User: How does this 68-residue minibinder sit on its target, a CdiA-CT RNase A domain-containing protein from Candidatus Aeolococcus gillhamiae?

Target: MELDGGLRLRRPMAVEPLAVYERRGDGHTVSRHCGTTPQAEAQRLREHPWLPATGSFPDVATAQRCVETCVALNRAKVERWRRGGRPRLAIGVTMDEVIGNELRRDRWEVGRPPLPATSVRVVLKRHRGYRSGFAVLTAYPVNQNGRHPLSIHP

Starting binder: MTVDLSLLTPAERRELMRRYRRKFRAIARNNPDFDLEDPEARYSLERYVFISAIRELERRTGKRFARR

Structure prediction before any mutation:
Amino acid sequence: MELDGGLRLRRPMAVEPLAVYERRGDGHTVSRHCGTTPQAEAQRLREHPWLPATGSFPDVATAQRCVETCVALNRAKVERWRRGGRPRLAIGVTMDEVIGNELRRDRWEVGRPPLPATSVRVVLKRHRGYRSGFAVLTAYPVNQNGRHPLSIHP
Amino acid sequence: MTVDLSLLTPAERRELMRRYRRKFRAIARNNPDFDLEDPEARYSLERYVFISAIRELERRTGKRFARR
Repeated sequence: MELDGGLRLRRPMAVEPLAVYERRGDGHTVSRHCGTTPQAEAQRLREHPWLPATGSFPDVATAQRCVETCVALNRAKVERWRRGGRPRLAIGVTMDEVIGNELRRDRWEVGRPPLPATSVRVVLKRHRGYRSGFAVLTAYPVNQNGRHPLSIHP
Repeated sequence: MTVDLSLLTPAERRELMRRYRRKFRAIARNNPDFDLEDPEARYSLERYVFISAIRELERRTGKRFARR
């Protein structure tokens, strides 16, 4: 029955546990964007004067869920990208709840705290070492209300 | 800040671009998690690198190309 008239489901686009990408040197979501304090976010802005903002999920589990949701909802775009030759793809999703925060440089400069974020940006990079054909290079929360639209559009 | 590129000789423009490219690549290489696919982030890096390269050229040449 499940195979008759019902297609065998295509193998899901497997997103590894984010720590796997970190361990292999292929991604930085966990170290840069999970569980960081407002003080650590501020320090990151201080150390990287070119950086306009930085964001943090509360924990790795939240980041994992957001990334998996983002990839699933963008499945067609990811499939098209995998057939092409472009080395990276940026995708996004807006969740129905707060999933982290974003500290923008202009707010940090006037002493204002990070803003709550409901949106997530995920950057995939083409990588033959994963069954999916990609690694999650980075993912982070985005506060759309405090950002220019260009920050959301790849 | 305003940079008047007409003040640079062709040689100085080539040197500026060489410094710009070198600095851009170094920062990108040393910061692999920096999201160059985000236009705002890329613009911020480009602006930072350009201003830095101009200041280096001003120090090397003794000229002033940038105004506030």

Model: Binder residues I27, F34, L45 and Y48 gather around W50 in a target loop. Between the binder's helices, D33, D35 and D38 pair with target arginines. All structures and binding outcomes here are computed, and none is measured.

User: Binder D38, in the loop, forms a salt bridge with target R147. E40, in helix 2, pairs with target R104 and R147 and touches P52. Does D38S+E40F strengthen or weaken the complex?

Model: Strengthens it, by prediction. Those salt bridges go, S38 grazes target R121, and F40 rests against target P52 and L150. Nonpolar packing may outweigh exposed charge pairs, though neither mutation is isolated. This variant becomes the template for further mutations.

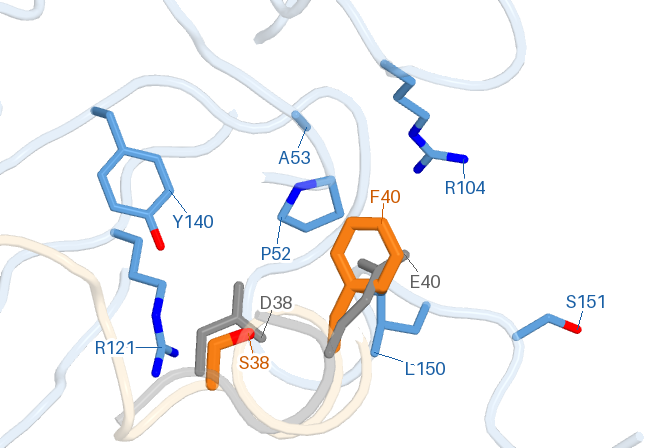
D38S+E40F near target P52, R104, R121 and L150, with old side chains gray, new ones orange and target residues blue. Throughout, dashed lines are the polar contacts of just the one model drawn; the discussion ignores those that don't recur across predictions.

User: Binder loop residue F34 lies against target W50 and L51, and F40 against target P52 and L150. What does F34I+F40L do to affinity?

Model: Lowers predicted affinity sharply, leaving no reliable pose. The smaller side chains may fail to cover what the rings did.

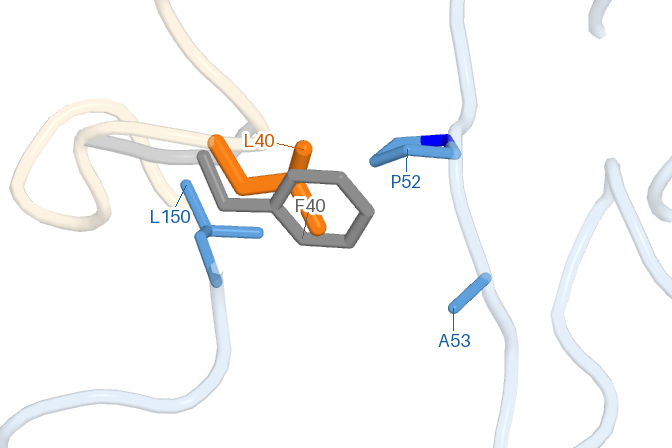
F40L, overlaid on the earlier pose, near target P52, A53 and L150.

User: Binder loop residue E37 touches target R88 and A90 and makes a backbone hydrogen bond to R121, which binder S38 grazes. What is your best estimate for E37Q+S38K?

Model: Much weaker binding, by this estimate, with no dependable placement. Removing an acid and adding a lysine probably suits this arginine-rich surface poorly.

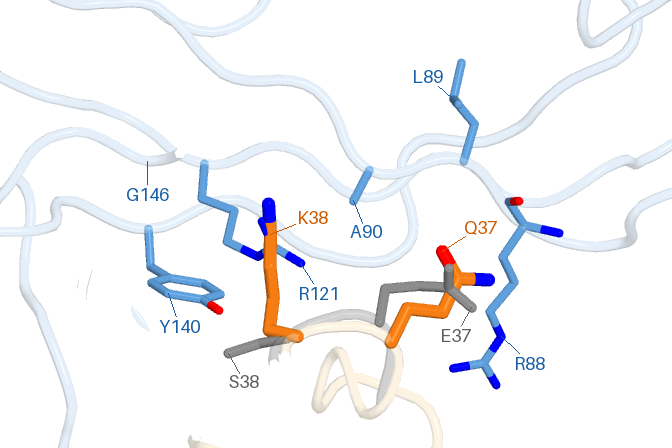
E37Q+S38K, overlaid on the earlier pose, near target R88, A90 and R121.

User: Binder I27, in helix 1, contacts target W50, while F40 covers target P52 and L150. Does I27Y+F40K strengthen or weaken the complex?

Model: Weakens it greatly in the model, and the pose becomes uncertain. Tyrosine may crowd W50, or lysine may sit badly on a nonpolar patch near arginines.

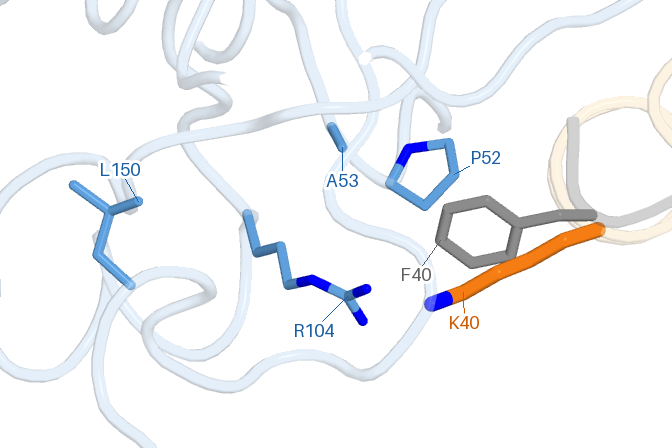
F40K near target P52, R104 and L150.

User: Binder loop residue N31 leans on target W50, and P39, in helix 2, brushes target L150. What does N31T+P39M do to affinity?

Model: Predicted affinity falls steeply. No trustworthy pose shows why, though losing proline could loosen the start of the helix.

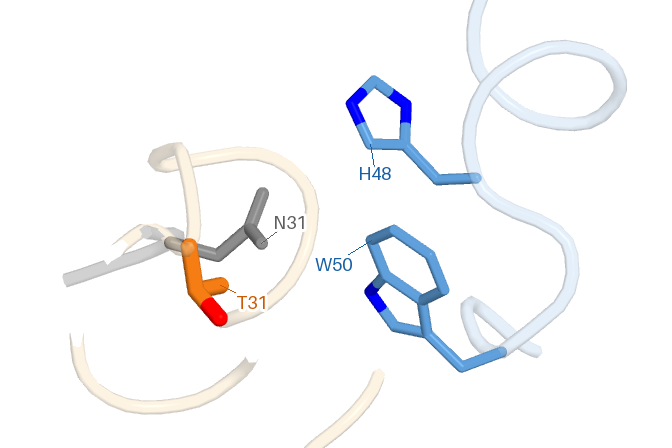
N31T, overlaid on the earlier pose, near target H48 and W50.

User: Binder A28, in helix 1, has no consistent target contact. Would you estimate that A28L strengthens, weakens or preserves binding?

Model: Strengthens, by this estimate, so it joins the template. L28 also lacks a lasting contact, but binder F34 gains a backbone hydrogen bond to target R88, and F40 reaches target R147. Leucine may act indirectly by steadying the neighboring loop.

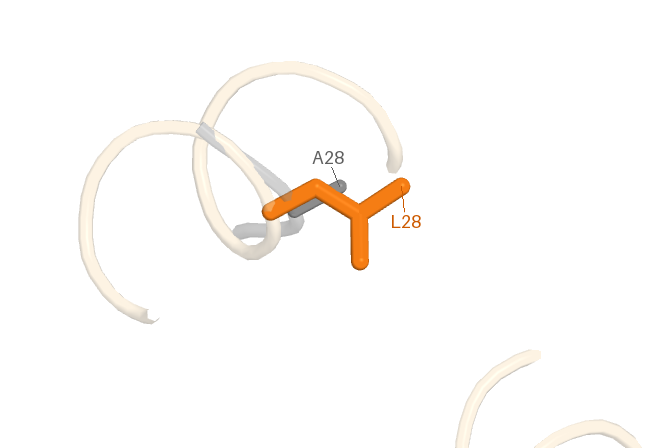
A28L, with no target residue close enough to draw.

User: Binder F24, also in helix 1, makes no regular contact either. Does F24Y strengthen or weaken the complex?

Model: Neither, as modelled, so the template stands. Y24 stays off the interface. Binder D33 gains packing with target L137, while D35 and F40 lose theirs with target Y140 and R147, respectively.

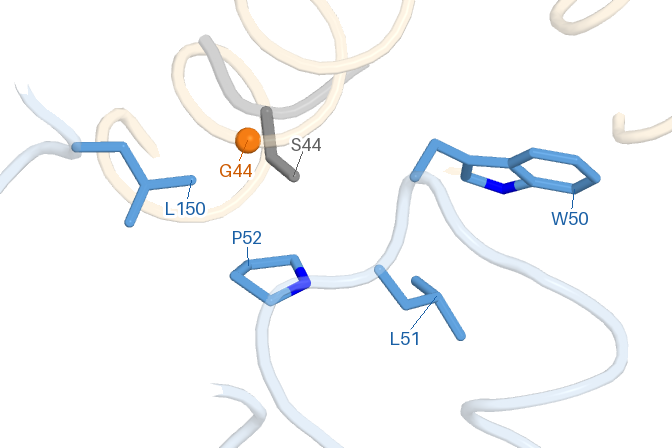
S44G near target W50, L51 and P52.

User: Before F24Y comes S44G, on that same template. Binder S44, in helix 2, hydrogen-bonds to the backbone of target W50 and touches P52. What does S44G do to affinity?

Model: Lowers it sharply, by prediction. G44 only skims those residues, binder D33 loses a salt bridge with target R44, and E37 stops touching target R88. Glycine lacks the bonding hydroxyl and may also loosen the helix. By comparison, the hydroxyl added in F24Y seems easy to accommodate.

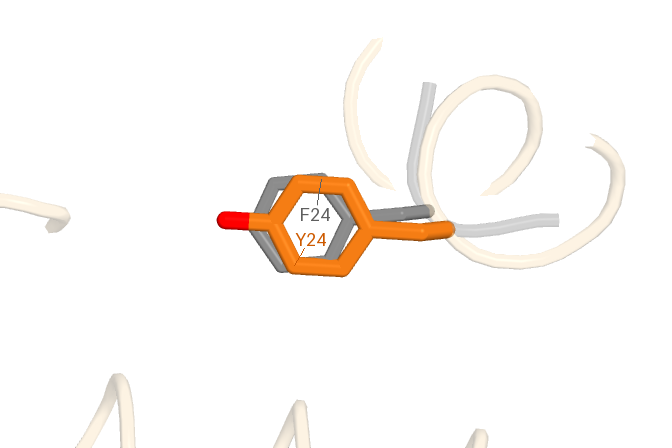
F24Y, with no target residue close enough to draw.

User: Binder L57, in helix 2, lacks steady target contacts, like F24. What is your best estimate for F24Y+L57I?

Model: Binding is preserved, by this estimate, and the template is unchanged. Neither new residue engages the target, which may explain the tolerance. Binder D33 trades its salt bridge with target R44 for contact with L137, and D35 loses packing against target Y140.

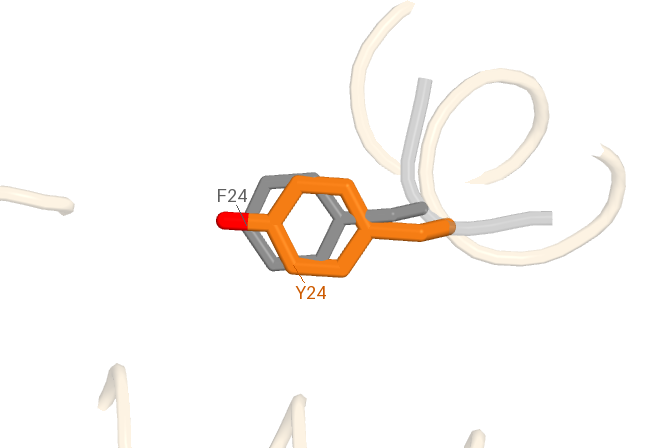
F24Y in the paired variant, with no target residue close enough to draw.

User: Binder loop residue D35 pairs with target R121, hydrogen-bonds to Y140 and lies against V123 and Y140. Does D35M strengthen or weaken the complex?

Model: Weakens it severely in the prediction, with no convincing pose. Methionine can replace neither the charge pair nor the hydrogen bond, suggesting that aspartate anchors the loop.

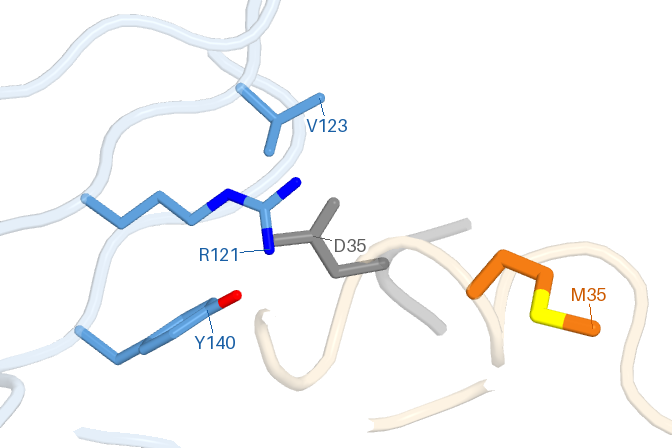
D35M near target R121, V123 and Y140.

User: Binder N31 touches target W50, and S44 bonds to that tryptophan's backbone beside target P52. What does N31R+S44E do to affinity?

Model: Lowers computed affinity greatly, leaving the placement unresolved. Glutamate may be too long for serine's site and normally cannot donate a hydrogen bond, though arginine could also interfere.

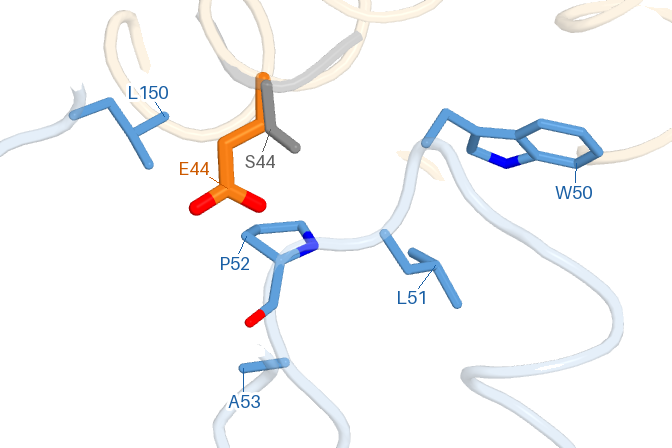
S44E, overlaid on the earlier pose, near target W50, L51 and P52.

User: Binder A41, in helix 2, touches target P52, while L57 remains off the interface. Would you estimate that A41M+L57I strengthens, weakens or preserves binding?

Model: Strengthens, by this estimate, and both enter the template. M41 spans target P52 and Y140, although binder F40 leaves target R147. Methionine's longer nonpolar reach is the likelier cause, since L57I changes little alongside F24Y.

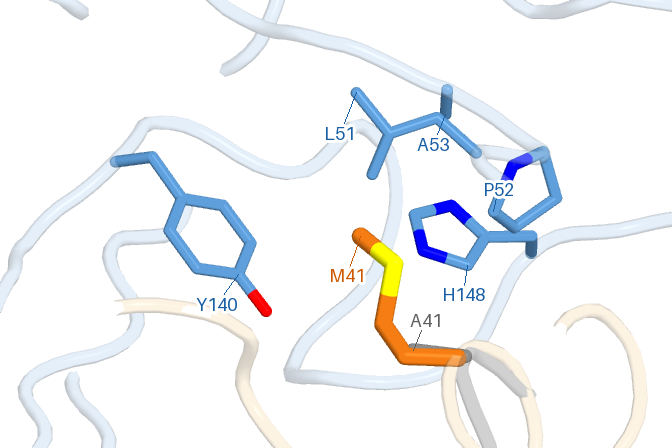
A41M near target P52, Y140 and H148.

User: Binder loop residue D33 touches target H28 and L137 and pairs with R32. L45, in helix 2, meets target W50. Does D33E+L45F strengthen or weaken the complex?

Model: Weakens it, as modelled. E33 keeps those contacts and adds a salt bridge to target R44, while F45 still meets W50. The contacts don't explain the loss.

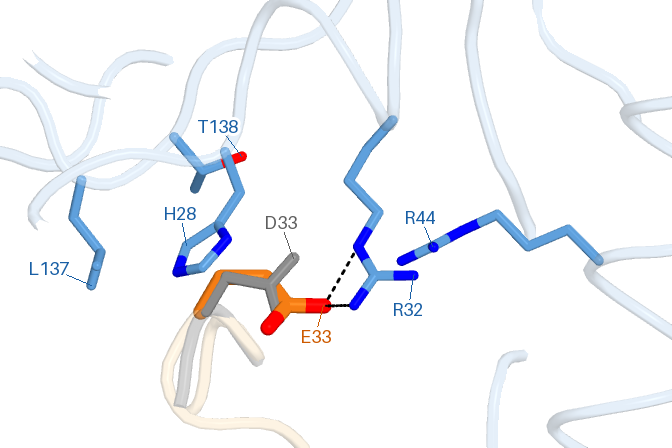
D33E near target H28, R32, R44 and L137.

User: Binder E37 still contacts target R88, A90 and R121. What does E37Q alone do to affinity?

Model: Nothing meaningful; predicted affinity holds steady, and the template keeps E37. Q37 leaves R88, retains the other contacts and hydrogen-bonds to A90's backbone. Binder F34 loses its bond to R88, and F40 shifts from target H148 to A53. The charge seems dispensable, casting suspicion on S38K in the earlier pair.

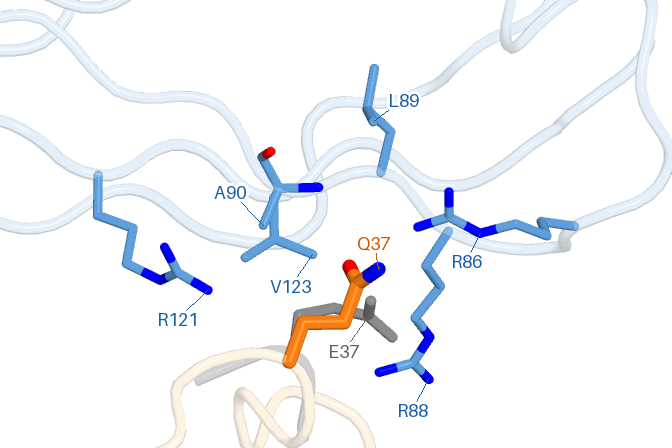
E37Q near target R88, A90 and R121.

User: Binder L45 rests against target W50. What is your best estimate for L45E?

Model: Far weaker binding is expected, and no reliable pose emerges. Burying a charge against tryptophan is probably costly.

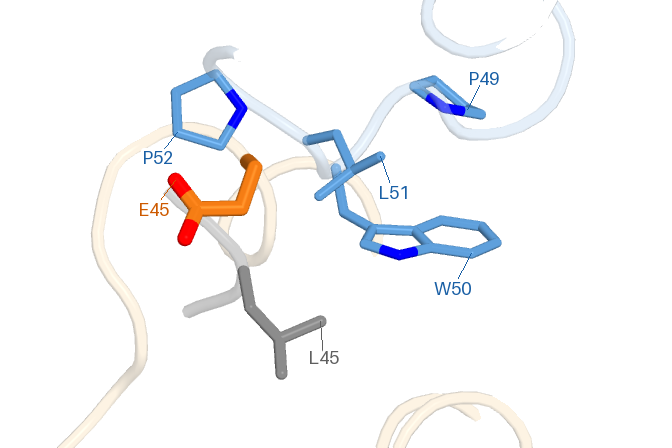
L45E, overlaid on the earlier pose, near target P49, W50 and L51.

User: Binder S38 brushes target R121 and Y140, and S44 holds target W50's backbone and touches P52. Does S38T+S44T strengthen or weaken the complex?

Model: Weakens it greatly, by prediction, with no settled pose. Threonine keeps the hydroxyl, but its added methyl may crowd either site.

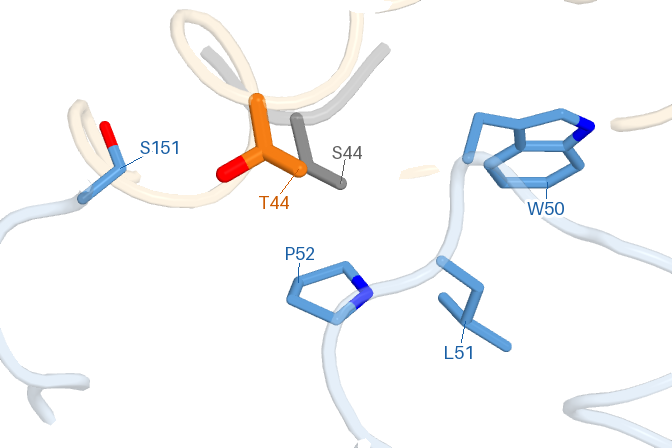
S44T, overlaid on the earlier pose, near target W50, L51 and P52.

User: Which design comes out best?

Model: The one carrying A28L+D38S+E40F+A41M+L57I, with a confidently modelled interface and far better predicted binding than the start.

Final binder: MTVDLSLLTPAERRELMRRYRRKFRAILRNNPDFDLESPFMRYSLERYVFISAIREIERRTGKRFARR

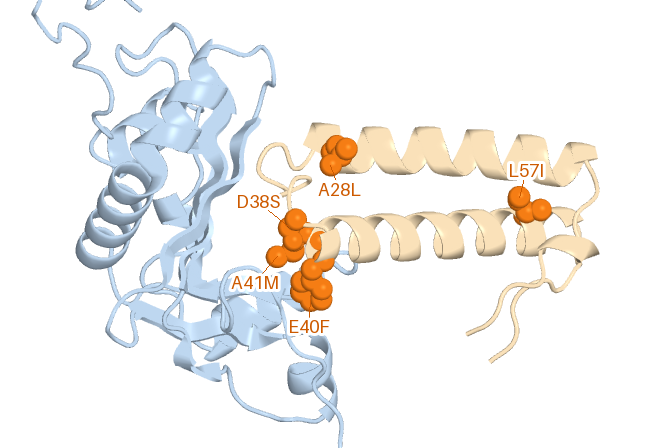
The final complex, with the target pale blue, the binder pale orange and side chains differing from the start as orange spheres.

User: What does this target want from a binder?

Model: The predictions favor nonpolar cover for the target's P49 to P52 loop: binder I27, F34, L45 and Y48 around W50, with aromatic F40 and long M41 on P52. They also favor a small hydrogen-bond donor, binder S44, at W50's backbone, and aspartate at binder 35 facing target R121 and Y140. Binder D33 pairs with target R32, position 37 accepts glutamate or glutamine, and L28 seems to help indirectly.

They disfavor removing the side chain at binder 44, making 35 nonpolar or putting an acid at 45. Lysine at 38 or 40 and larger residues at 44 also look risky, though that evidence comes only from paired mutations.